# Tuning a minibinder against an iron-sulfur cluster assembly protein

The target is an iron-sulfur cluster assembly accessory protein from Clostridia.

Target sequence: MEFTFDEKAKNALNELIENSSEEYVRIKVFYGCGRPAYDLYPDFKSDEDEEVIISGIKFVVNKKDVRACNKLEIKYDKEVFNKGFYIRDLD

Starting minibinder: PSESQFSAAELRFARYQFGGDLDRFADWKPQKAIHDEQNRRRRLRRFLRRLLAAGFPEAAALLAQLDN

All structures and binding effects described here are inferred by computation, not measured.

## Helix 2 beside target D39

The first mutant, K32F, is a poorer predicted binder than the starting design, which serves as the template. Binder K32 forms a salt bridge with target D39, hydrogen-bonds to N82 and lies against F30. Phenylalanine touches target D39, F81 and N82 but makes neither polar bond, suggesting that lysine's small, charged tip suits this site.

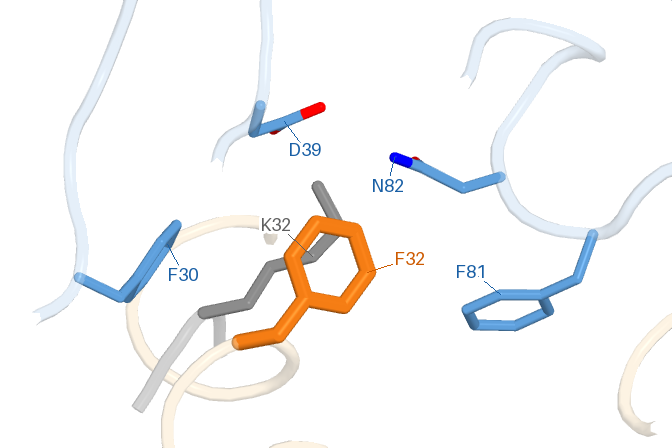
K32F beside target F30, D39, F81 and N82, with the old side chain gray, the new one orange and target residues blue. In every panel, a dashed line is a polar contact in that particular model; the description keeps to bonds found in a majority of the models.

## Helix 1 and the target loop around F81

F13P brings a large predicted loss. In the template, F13 rests against target V80, F81, N82 and Y86, whereas the mutant cannot be placed reliably on the target. Proline lacks a backbone NH and probably distorts helix 1.

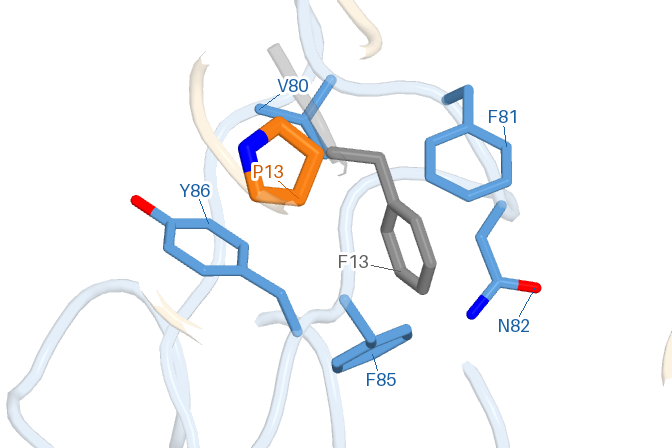
F13P with target V80, F81, N82, F85 and Y86.

At the same position, F13W is also expected to hurt badly. Tryptophan keeps the contacts with target V80, F81 and N82 and hydrogen-bonds to the F85 backbone, but leaves Y86. Binder R12 and Q17 lose their bonds to the target backbone at E79 and Y38, so the larger ring may push its neighbors out of place.

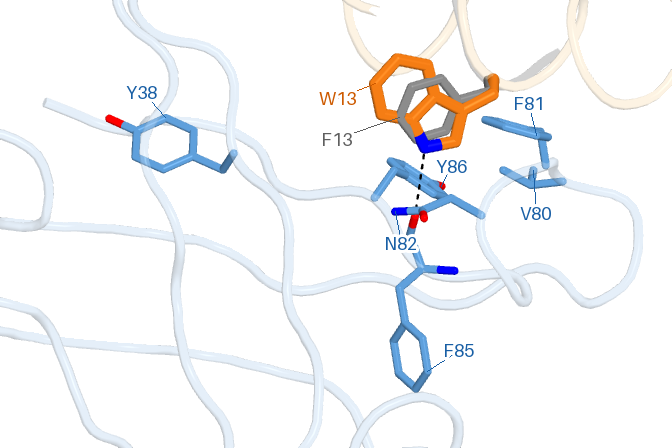
F13W with target Y38, V80, F81, N82, F85 and Y86.

With Q17W/R42S, the modelled interface deteriorates sharply. The template's Q17 hydrogen-bonds to the backbone of target Y38 and I87, while its R42, on helix 2, pairs with target D43 and touches F44. No trustworthy complex emerges for the mutant, and the damage cannot be assigned to either substitution alone.

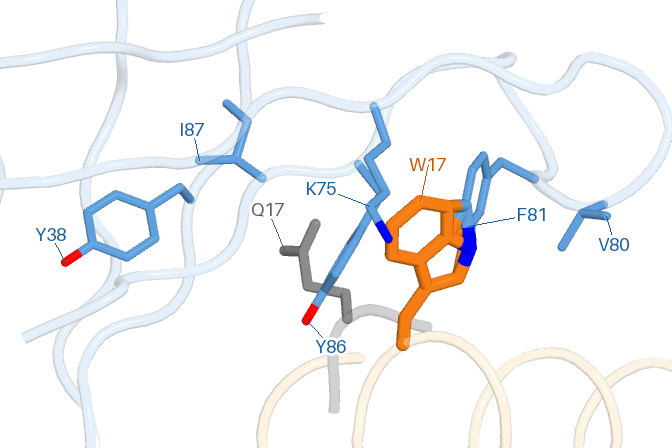
Q17W with target Y38, K75, V80, F81, Y86 and I87.

E10N makes a poorer predicted binder. Glutamate lies against target F81, which the shorter asparagine only grazes. Binder K29 and K32 pick up contact with that ring, but binder A9 stops packing against it and R12 lets go of target E79. The longer side chain may help seat helix 1 on the loop.

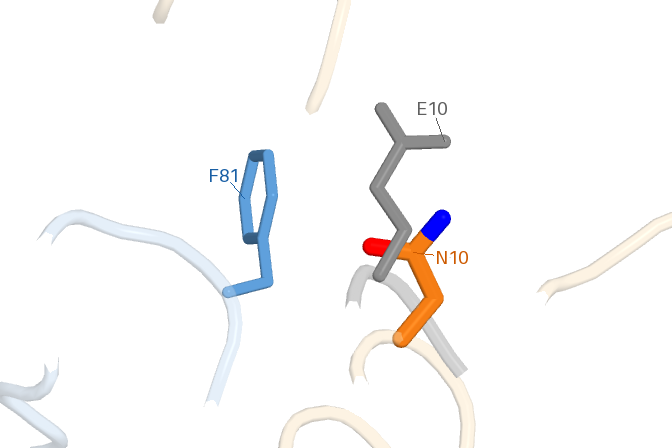
E10N beside target F81.

## Both helices along target residues 33 to 43

N39R, in helix 2, leaves predicted binding about unchanged. Arginine still touches target Y41 and adds a salt bridge to E22 and a hydrogen bond to the P42 backbone. However, binder R42 and R43 lose their packing against target F44 and E22, respectively. Gains and losses may cancel, and the template keeps N39.

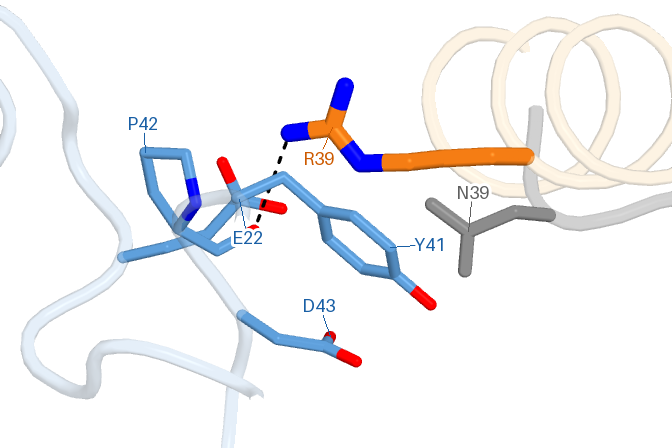
N39R with target E22, Y41, P42 and D43.

The double mutant F13W/R24Y is a far poorer predicted binder. The template's R24 hydrogen-bonds to the backbone of target R35, but the mutant's placement is too uncertain to show what tyrosine does. Since F13W alone already causes a large predicted loss, the only lesson about R24Y is that it does not rescue it.

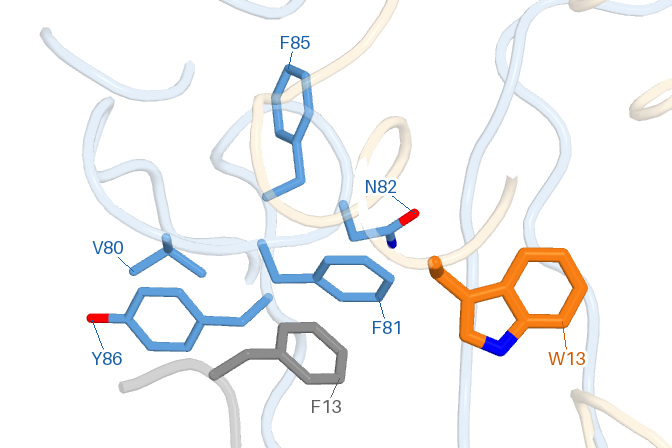
F13W, with the mutant overlaid on the template's pose, near target V80, F81, N82, F85 and Y86.

A large predicted loss follows F18E, in helix 1. Binder F18 covers target A37, and with glutamate there the binder finds no convincing position. A likely cause is the cost of burying a charge against alanine's methyl group.

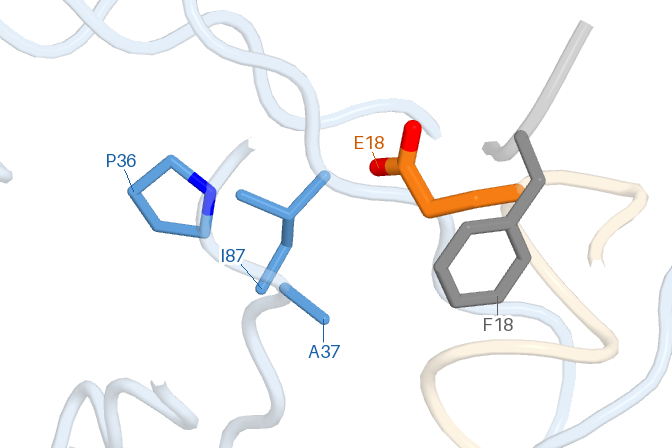
F18E with target P36, A37 and I87.

D27V, in helix 2, is a predicted gain. Aspartate has no lasting contact with the target, whereas valine settles against C33, a plausible nonpolar partner. Binder R24 also gains a hydrogen bond to that cysteine's backbone, and binder R12 a salt bridge to target E79. This mutant becomes the template.

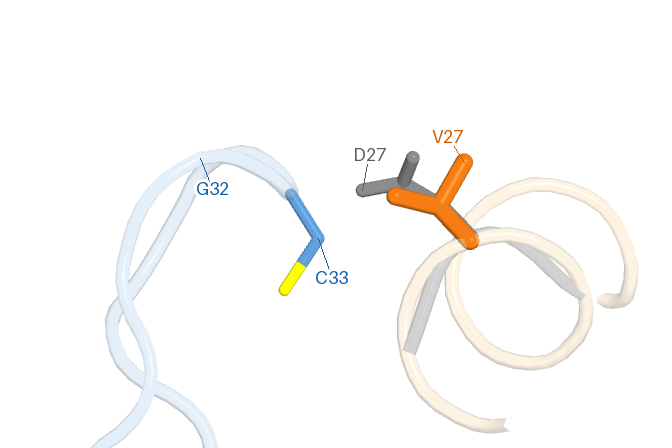
D27V beside target G32 and C33.

The modelled interface improves again with N39V. Like asparagine, valine touches target Y41, but a compact nonpolar group may suit the ring better. Binder R43 gains a hydrogen bond to the target P42 backbone, and binder R46 a salt bridge to target E22. Binder R42 moves away from the like-charged target R26, though also from F44, and the bridge from binder R12 to target E79 is lost. N39V joins D27V in the template.

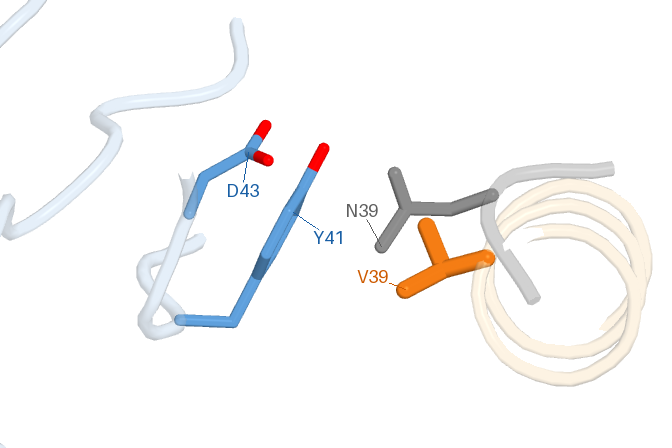
N39V beside target Y41 and D43.

R24H makes little predicted difference and is not kept. The template's R24 now hydrogen-bonds to the backbone of target C33, R35 and P36. Histidine instead leans on C33, R35 and A37, while binder W28 gains a bond to the target Y38 backbone. The new contacts seem to compensate for the old.

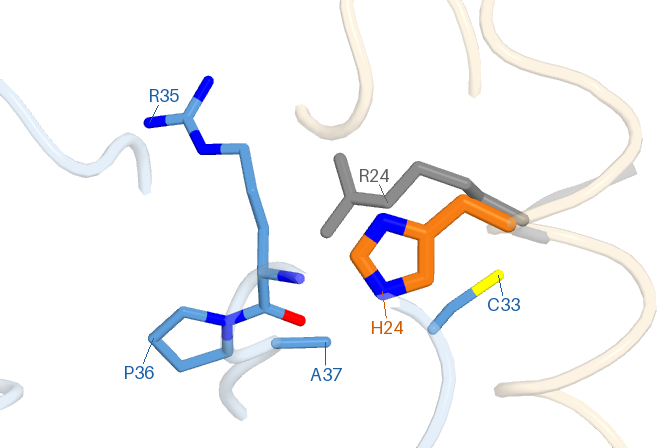
R24H with target C33, R35, P36 and A37.

K32R is expected to hurt. Arginine preserves the salt bridge to target D39 and the hydrogen bond to N82, but lies against F30, where lysine in this template lies against D39 and F81. Farther along, binder R42 regains target F44, while binder R43 loses its salt bridge to target E22. Charge alone appears insufficient at position 32, and shape probably matters too.

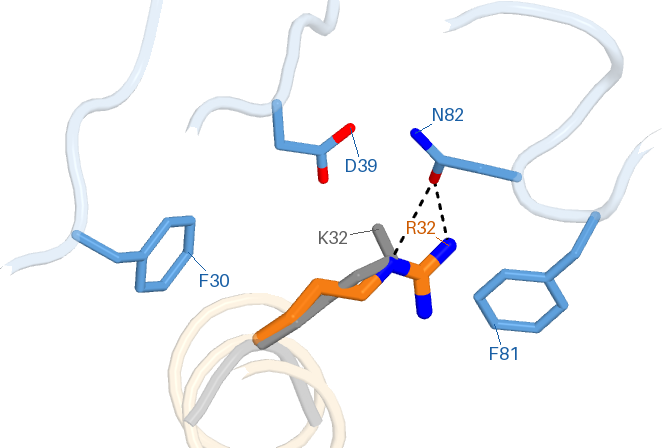
K32R with target F30, D39, F81 and N82.

## Helix 1 along target residues 77 to 88

F13Q/Y16Q is a better predicted binder. Binder Q13 gives up phenylalanine's contact with target Y86, but fits against V80, F81 and N82 and hydrogen-bonds to the backbone of F81, N82 and F85. Binder Q16 keeps tyrosine's contact with target Y86, leaves D77 and V80, and adds hydrogen bonds with R88. Nearby, binder R12 trades its bond to the target E79 backbone for a salt bridge with D77, and binder Q17 loses target I87.

Glutamine's slim amide can both donate and accept hydrogen bonds, which may suit the loop's exposed backbone. This mutant alone cannot separate the two substitutions, and both enter the template.

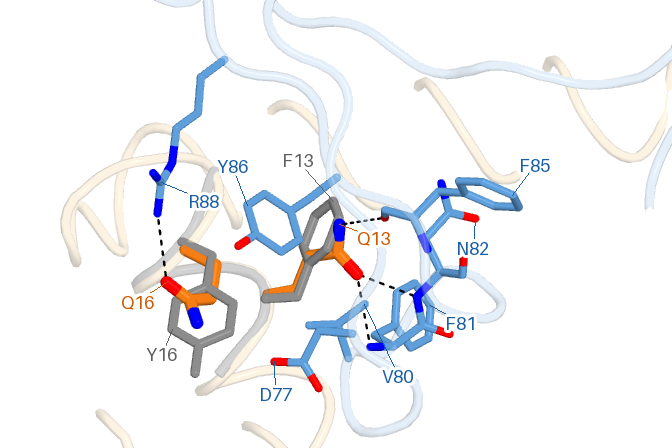
F13Q/Y16Q with target D77, V80, F81, N82, F85, Y86 and R88.

Predicted binding holds about steady with Q16F. Phenylalanine loses the hydrogen bonds with target R88 and touches D77, V80 and Y86, much as tyrosine did. Position 16 thus accepts either a ring or an amide, which indirectly points to Q13 as the main source of the preceding gain. The template retains Q16.

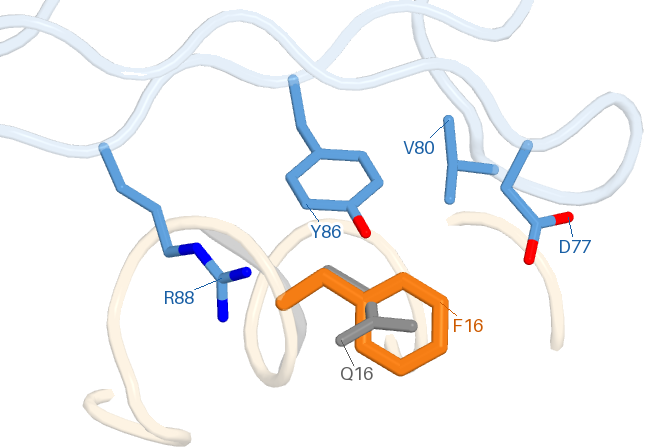
Q16F with target D77, V80, Y86 and R88.

## Helix 2 near target E22 and F30

R43V is expected to hurt severely. Binder R43 forms a salt bridge with target E22 and a hydrogen bond to the P42 backbone. The mutant yields no dependable complex to inspect, but a short, uncharged valine could supply neither interaction, which may explain the result.

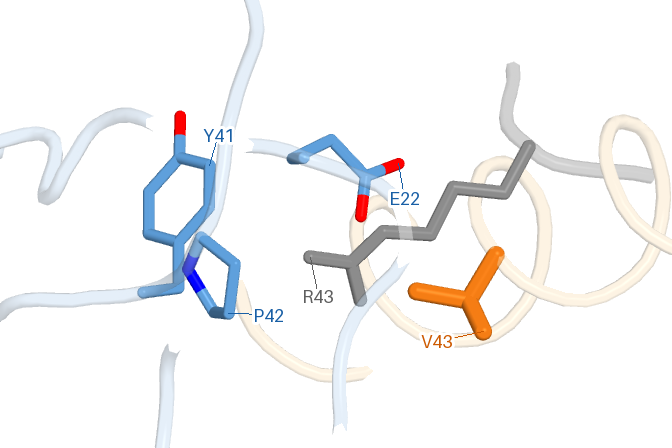
R43V with target E22, Y41 and P42.

Q31R is predicted to be roughly neutral and is not carried forward. Both side chains rest on target F30 and hydrogen-bond to the Y31 backbone. Arginine also reaches target G32, while binder R24 stops packing against target C33, so the interface changes little overall.

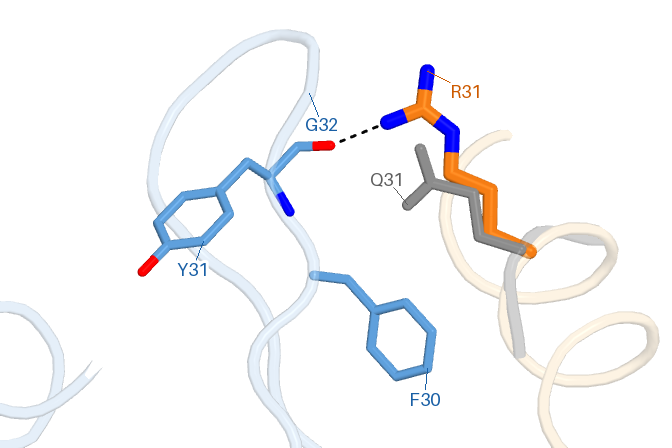
Q31R with target F30, Y31 and G32.

## The whole interface

The best design carries F13Q/Y16Q/D27V/N39V. It is a far better predicted binder than the starting design, and its interface is modelled with confidence.

Final sequence: PSESQFSAAELRQARQQFGGDLDRFAVWKPQKAIHDEQVRRRRLRRFLRRLLAAGFPEAAALLAQLDN

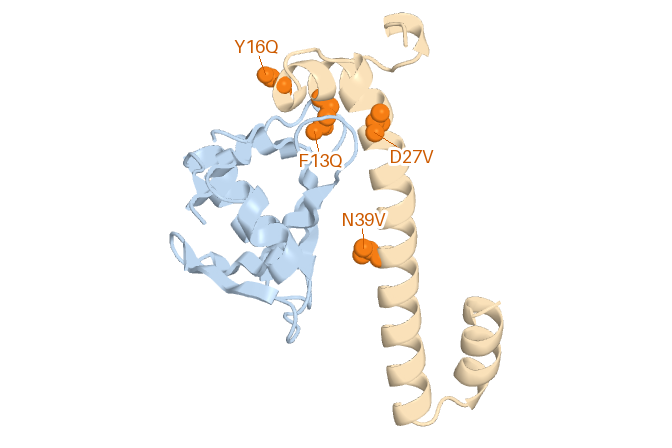
The final complex, with the target pale blue, the binder pale orange and the side chains of F13Q/Y16Q/D27V/N39V as orange spheres.

On binder helix 1, the predictions favor glutamine at 13 to hydrogen-bond with the target backbone around F81, accompanied by glutamine or phenylalanine at 16. They favor keeping binder E10 against target F81 and the nonpolar F18 over target A37. Binder Q17 and, on helix 2, R42 also look worth keeping, though they were only changed together.

Along helix 2, the predictions favor compact nonpolar valines at 27 and 39, facing target C33 and Y41. Lysine at 32 and arginine at 43 answer the charges of target D39 and E22. Binder W28 and H35 lie against target F30 but remain untested, while positions 24 and 31 tolerate histidine and arginine, respectively.

The changes to avoid in the binder, according to these predictions, are proline or tryptophan at 13, asparagine at 10, glutamate at 18, phenylalanine or arginine at 32, and valine at 43.